# Fitting a nanobody to an acidic face of ribose 5-phosphate isomerase B

A surface rich in carboxylates is awkward to bind. Water solvates these groups well, so a binder that covers them must repay the lost hydration. Our target, bacterial ribose 5-phosphate isomerase B, poses this problem along a largely helical site. Every structure and every effect on binding here is a computational prediction, not a measurement.

Target: MGRVLIGNDHGAVELKQRIVRHLEKRGFTVVNRGVNSDDAVDYPDIAQDVCEEFLAARHAEEDSFDFAILACGTGIGVSISANKIHGIRCALPQNIFSARMAREHNDVNVLAFGGRVEYAEPVEAMLDAYIDSRPEGGRHANRVRKIMELEE

Starting nanobody: DVQLVESGGGLVQPGGSLRLSCAASGFTISSYYMGWFRQAPGKEREFIGGIFKRTGVAYYAVSVKGRFTISRDNSKNTLYLQMNSLRPEDTAVYYCAAMKRVSTLEPEDFDYWGQGTLVTVSS

Modelled complex:
């Protein structure tokens, strides 16, 4: 049974609820570390909580997560925040193609979305493209290694 | 000066309980990921659990899940490990450790370490 970690700020409560519903229908257990109401929170704190828990849970074997999701008003702030945390590769996909490539080429472990963004394709479909894809090895794996080396 | 000091180790019979303490000075434990490791004779240091700085969520290794509980008292700047249903296999030196930026949870990633406290589980 797969597990997904999700966090959001107040700008993405409804999007988070849609995502959770979709993932549960796909058979995932979803752990929510975001907010369920309009109470304002600072999205960098949410991104840190989620990303650090995601990384630490990988070491705890049976509590690991397949991937994590962050959502804020545009997704941009949480994506920037997530990518400052060592070990995280966060994508901000805009369509099915970029969501698929995030997995296949970049072995992304965190997806960011915006609750106020009008996507040309449903977020549910982008999630499916990511979930149903696998990281490509070879030259892409080598480039992911180089991306991680940039963390100093 | 940063210091972590473990205490509470000792000899206990199988099935018994112990509570370890880790007193921190020189930093605020709620600003760090705090973890417990143990090292049995002839073995590598094993991560047994940790607690997240802002949320206080705790995670445990499979070998101790359900038997050990990690907690902290931020007002005393102290981390705790409650060990129940102890087994001879739990015999080890127990270390607390602190990491500012969470990464892989390998021992090399932790910034500060205590000197350890010995727990012996023997009849």
């Amino acid at each position: 049974m797969g597990r997904v970690l999700i966090g959001n700020d107040h700008g993405a409560v409804e999007l988070k609820q849609r995502i959770v519903r979709h993932l549960e229908k796909r058979g995932f257990t979803v752990v929510n570390r975001g907010v369920n109401s309009d109470d304002a929170v600072d999205y960098p704190d949410i991104a840190q909580d989620v990303c650090e828990e995601f990384l630490a849970a990988r070491h705890a074997e049976e509590d690991s997560f397949d991937f994590a999701i962050l959502a804020c008003g545009t997704g941009i702030g949480v994506s920037i925040s997530a990518n400052k945390i060592h070990g995280i590769r966060c994508a901000l996909p805009q369509n099915i193609f970029s969501a698929r490539m995030a997995r296949e080429h970049n072995d992304v472990n965190v997806l960011a979305f915006g609750g106020r963004v009008e996507y040309a394709e449903p977020v549910e479909a982008m999630l499916d493209a990511y979930i149903d894809s696998r990281p490509e090895g070879g030259r892409h794996a080598n480039r992911v290694r180089k991306i991680m080396e940039l963390e100093e | 000066d940063v210091q972590l000091v473990e205490s509470g180790g000792g000899l206990v019979q199988p099935g018994g309980s112990l509570r370890l303490s880790c007193a921190a000075s020189g930093f605020t434990i709620s600003s760090y990921y705090m973890g417990w490791f143990r090292q049995a004779p002839g073995k590598e240091r094993e991560f047994i659990g940790g607690i997240f700085k802002r949320t206080g969520v705790a995670y445990y290794a499979v070998s101790v899940k359900g038997r050990f509980t990690i907690s902290r008292d931020n007002s005393k700047n102290t981390l705790y490990l409650q060990m129940n249903s102890l087994r001879p296999e739990d015999t080890a030196v127990y270390y607390c450790a602190a990491m500012k930026r969470v990464s892989t949870l390998e021992p090399e990633d932790f910034d500060y370490w205590g000197q350890g406290t010995l727990v012996t589980v023997s009849s």

Numbering runs sequentially along each chain, not by an antibody scheme. Each step mutates the best design so far and is compared with it.

## 1. F52A

Binder F52, in CDR2, rests against target E52, E53 and A56. The computed call for F52A is weakened binding. The variant cannot be placed reliably, but alanine probably leaves too little side chain to cover this patch.

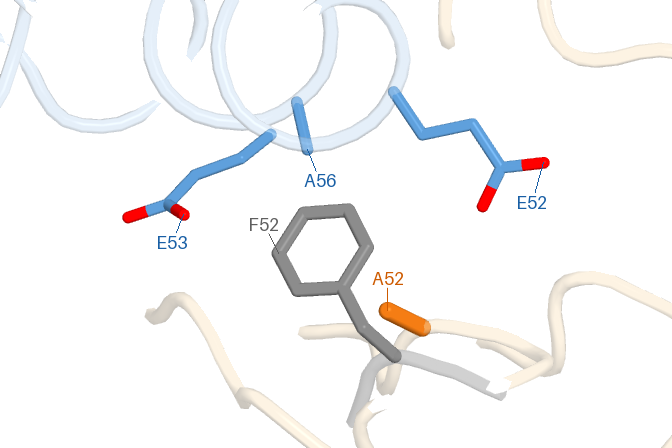
F52A, with the old side chain in gray, the new one in orange and target E52, E53 and A56 in blue. The close-ups each come from a single predicted structure, whose polar contacts are dashed; the text counts only contacts that most of the models share.

## 2. F52Y

F52Y adds a hydroxyl to the same ring, beside target E52, E53 and A56. After this mutation, the binder is expected to show a large loss in affinity. No trustworthy pose emerges; the longer, more polar side chain may not fit.

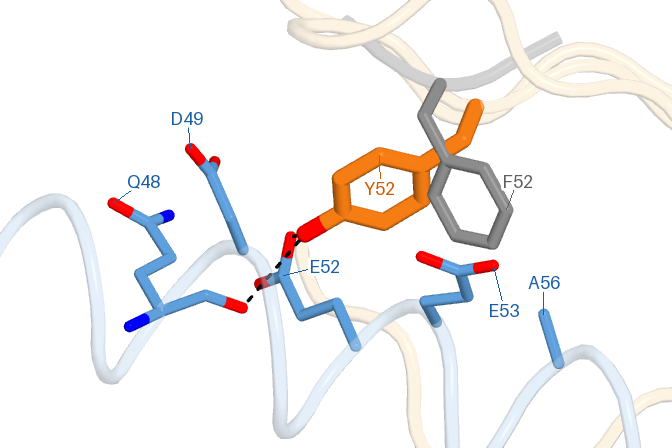
F52Y near target E52, E53 and A56.

## 3. Y59F

Binder Y59, in CDR2, hydrogen-bonds to target E53 and lies against E53, A57, A60 and D63. In this model, Y59F appears to leave the binder far worse at binding. Its placement is uncertain, but since only the hydroxyl is removed, the lost hydrogen bond is the likely cause.

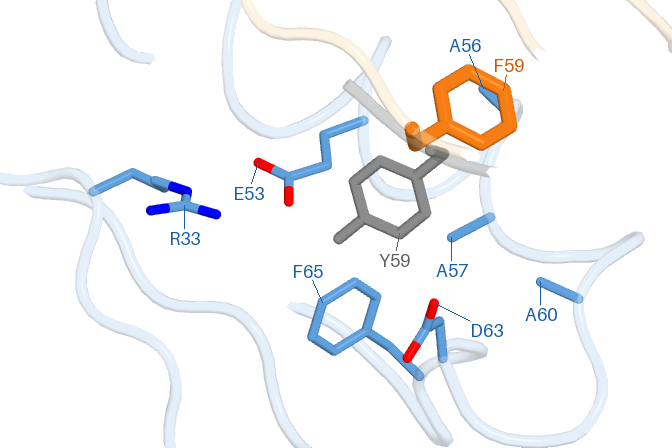
Y59F among target E53, A57, A60 and D63.

## 4. T55K and Y59W

T55K replaces a binder threonine touching target D49, while Y59W replaces the tyrosine bonded to target E53. The pair seems to diminish predicted affinity sharply. There is no dependable pose. Either larger side chain could crowd the interface, and neither can be blamed alone.

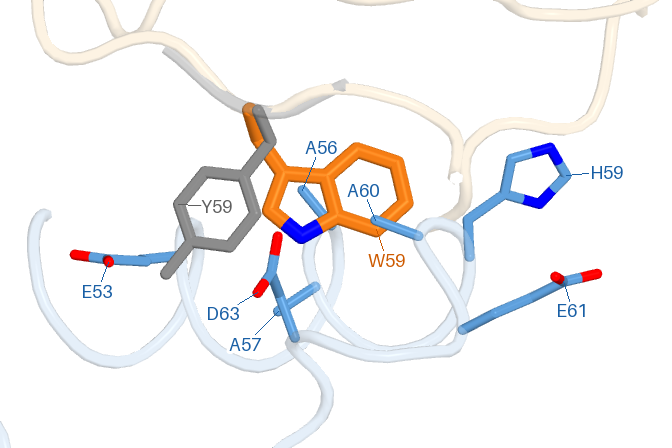
Y59W, laid onto the earlier design's pose, near target E53, A57, A60 and D63.

## 5. Y59R

Y59R puts a cation where the binder's tyrosine meets target E53 and D63. Binding is predicted to weaken. The geometry is unresolved, but complementary charge apparently cannot replace a rigid ring carrying a well-placed hydroxyl.

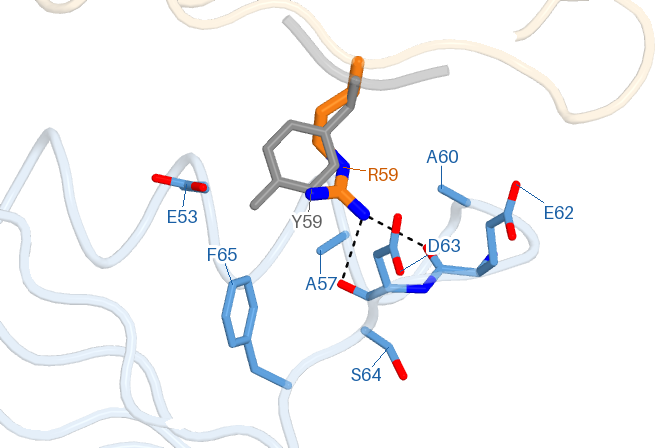
Y59R near target E53, E62 and D63.

## 6. V102I

Binder V102, in CDR3, sits against target E52. After V102I, the binder should show a large loss in computed affinity. No reliable pose results. Isoleucine adds only a methylene, which suggests that there is little spare room here.

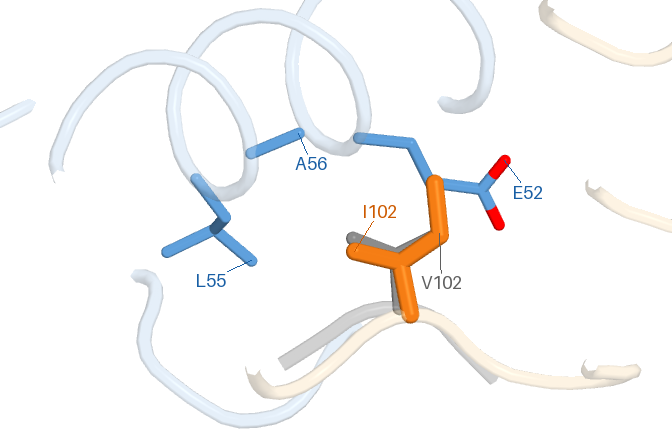
V102I beside target E52, L55 and A56.

## 7. V57E

Binder V57, in CDR2, only grazes target R33 and E53. In this model, V57E leaves the binder about as good at binding as before. The glutamate finds no lasting partner and the binder docks differently, so the tie says little about charge in the original pose. The starting sequence remains the best design so far.

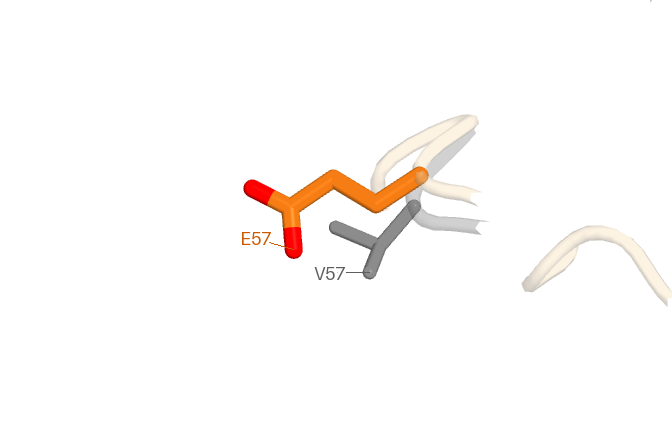
V57E, with the old binder laid onto the new pose and no target residue close enough to draw.

## 8. F52L

F52L exchanges the binder's ring over target E52, E53 and A56 for an aliphatic side chain. It seems to enhance predicted affinity and is carried forward. Leucine still meets target E52 and E53, although both it and binder L105 lose contact with target A56. A medium-sized hydrophobe may fit the glutamates' methylene groups better than a ring does, while covering more than alanine can.

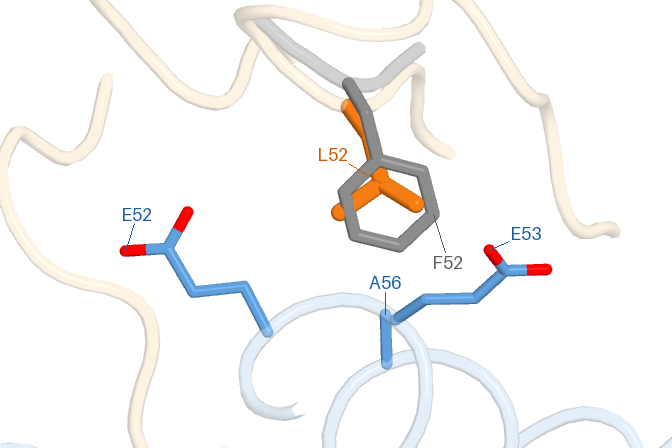
F52L against target E52, E53 and A56.

## 9. R101N

Binder R101, in CDR3, has no stable contact with the target. For R101N the computed call is improved binding, and we keep it. Asparagine merely brushes target Q48 and E52. Perhaps a short, neutral side chain sits more easily at this edge.

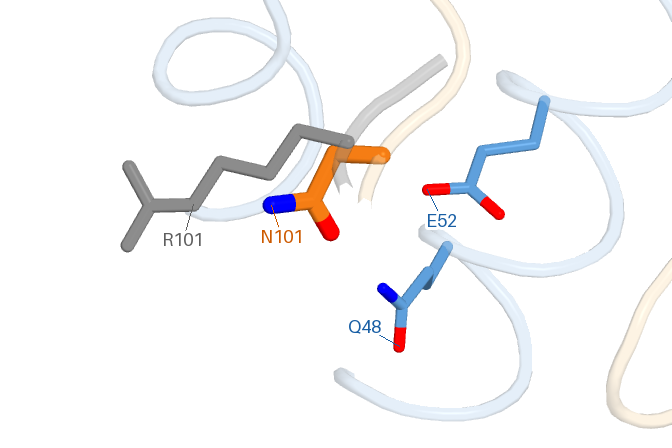
R101N near target Q48 and E52.

## 10. M99L

Binder M99, also in CDR3, makes no sustained contact with the target. After M99L, the binder is expected to gain affinity, so the mutation stays. Leucine does not engage the target either, but binder R54 gains a salt bridge to target D45. The effect is plausibly indirect, through how the loops settle.

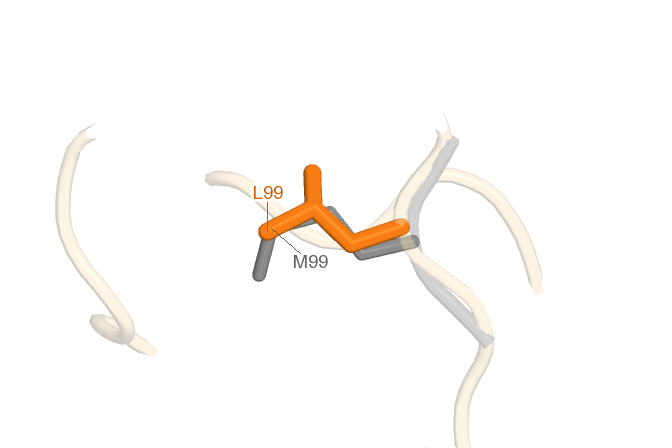
M99L, with no target residue close enough to draw.

## 11. V57K and L105Y

V57K alters the binder valine skimming target R33 and E53, and L105Y alters the CDR3 leucine that by now touches target A56 again, along with H59. In this model, the pair leaves the binder much worse at binding.

Binder K57 reaches target E53 but brings its positive charge close to target R33, while binder Y105 spreads over target L55, A56 and H59. Binder R54 picks up target Q48, and target A56 trades its contact with binder Y33 for one with Y59. Repulsion or added bulk could be responsible; this step cannot separate them.

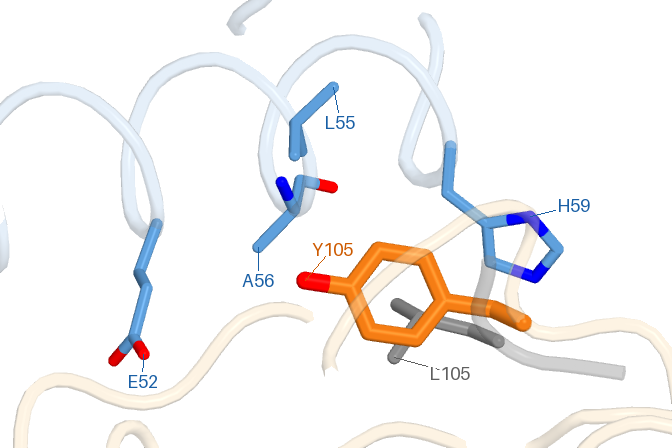
L105Y beside target L55, A56 and H59.

## 12. L52I

L52I swaps the binder leucine on target E52 and E53 for its isomer. This seems to diminish modelled affinity greatly. Isoleucine keeps only target E53, and binder R54 loses its salt bridge to target D45. Branching nearer the backbone probably spoils the fit, even at equal volume.

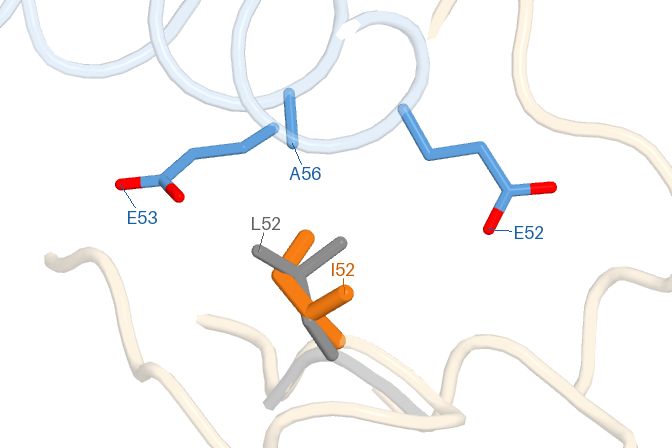
L52I beside target E52, E53 and A56.

## 13. L105T

Binder L105 leans on target A56 and H59. The prediction for L105T is weaker binding. Threonine scarcely reaches target H59, which binder Y33 now contacts. The shorter, more polar side chain likely gives up useful nonpolar packing.

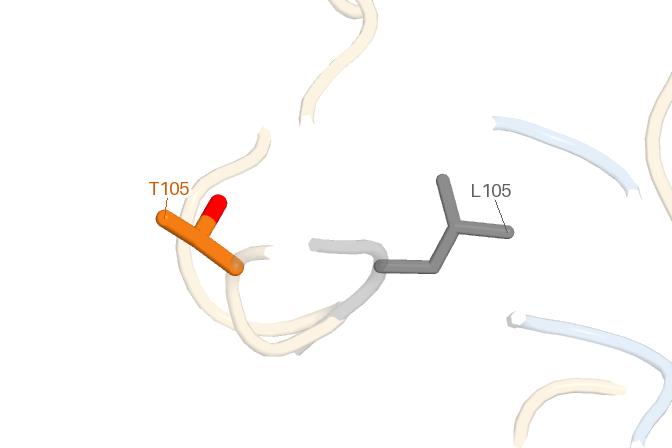
L105T, with the old binder laid onto the new pose and no target residue near enough to show.

## 14. N101K

Binder N101 lightly touches target Q48 and E52. After N101K, the binder is expected to lose affinity. Lysine, like the original arginine, finds no steady partner. A long cation apparently gains nothing at this position, however acidic the neighborhood.

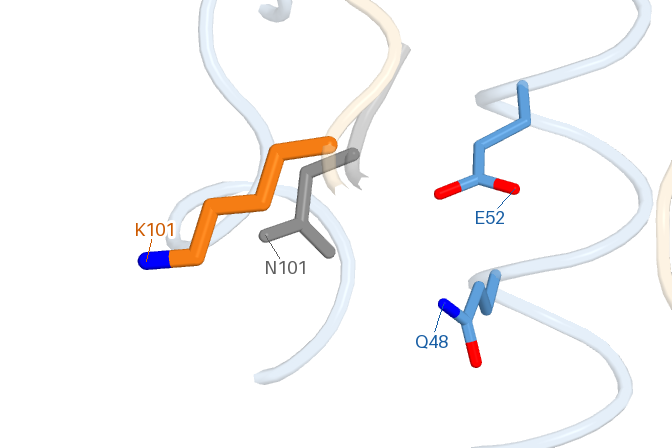
N101K near target Q48 and E52.

## 15. R54T and Y59A

R54T replaces the binder arginine salt-bridged to target D45 and D49, and Y59A replaces the tyrosine spanning target E53, A57, A60 and D63. In this model, the binder appears far worse at binding and cannot be placed with confidence. Losing both ion pairs and ring packing is a likely reason, though the share of each is unknown.

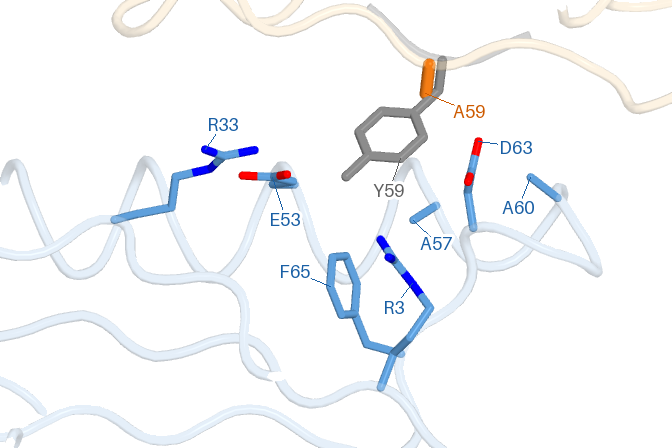
Y59A near target E53, A57, A60 and D63.

## 16. A58T and D109S

A58T in CDR2 and D109S in CDR3 change binder residues that lack persistent target contacts. Together they seem to enhance predicted affinity, and both are kept. Neither new residue engages the target steadily, so contacts do not explain the gain, and neither mutation can be credited alone.

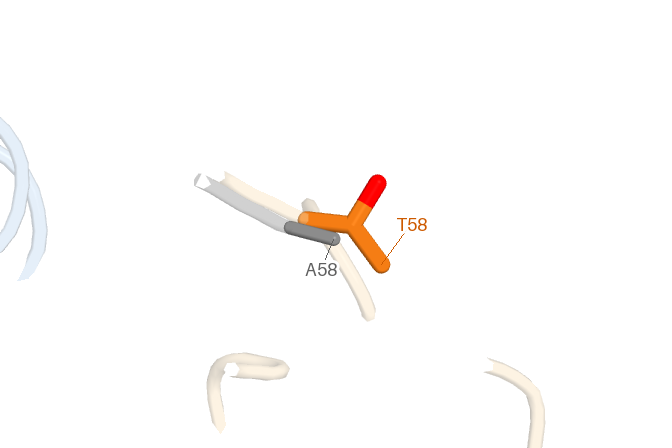
A58T, with no target residue within drawing range.

## 17. S103Y

Binder S103, in CDR3, lies against target H86. The computed call for S103Y is weakened binding. Tyrosine retains that contact and adds a backbone hydrogen bond with target R58. However, binder V102 loses its backbone hydrogen bond with target E52 while gaining contact with A56, and binder V62 leaves target E62. The bulky ring may shift the binder enough to cost more than it adds.

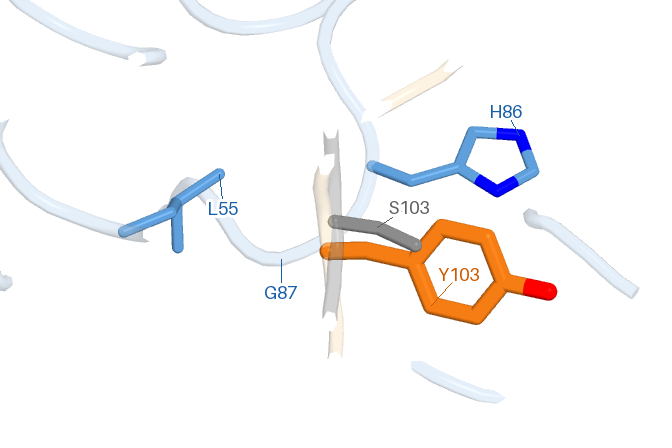
S103Y near target L55, H86 and G87.

## What this target asks of a binder

The best design overall comes from step 16. It carries F52L, A58T, M99L, R101N and D109S, has a confidently modelled interface, and is predicted to bind far better than the start.

Final nanobody: DVQLVESGGGLVQPGGSLRLSCAASGFTISSYYMGWFRQAPGKEREFIGGILKRTGVTYYAVSVKGRFTISRDNSKNTLYLQMNSLRPEDTAVYYCAALKNVSTLEPESFDYWGQGTLVTVSS

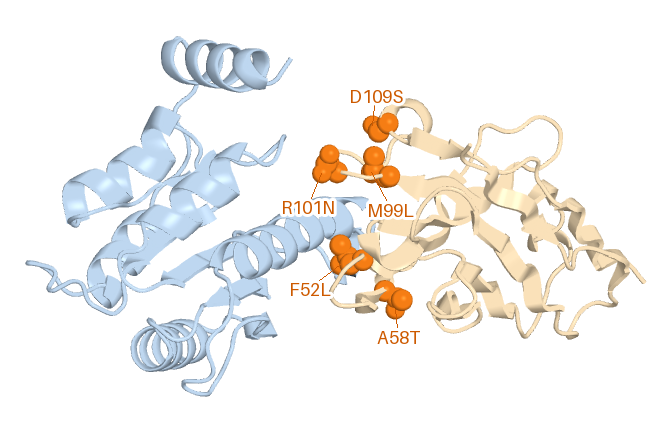
The final complex, with the target in pale blue, the binder in pale orange and the mutated side chains as orange spheres.

The predictions favor a binder that meets the carboxylates with precisely placed partners. Binder K53 pairs with target E52, binder R54 with target D45 and D49, and framework K65 with target D63, though none of these is mutated in isolation. Binder position 59 favors tyrosine, with its hydroxyl on target E53 and its ring across the neighboring alanines.

Around these polar contacts, the predictions favor closely fitted aliphatic side chains in the binder: leucine at 52, valine at 102 and leucine at 105. Small, neutral, polar residues suit binder positions 101 and 103, and mutations outside the contact surface can also help. They disfavor extra bulk at binder 102 or 103, alanine, isoleucine or a ring at 52, and cations placed at 59 or 101 simply because the target is acidic.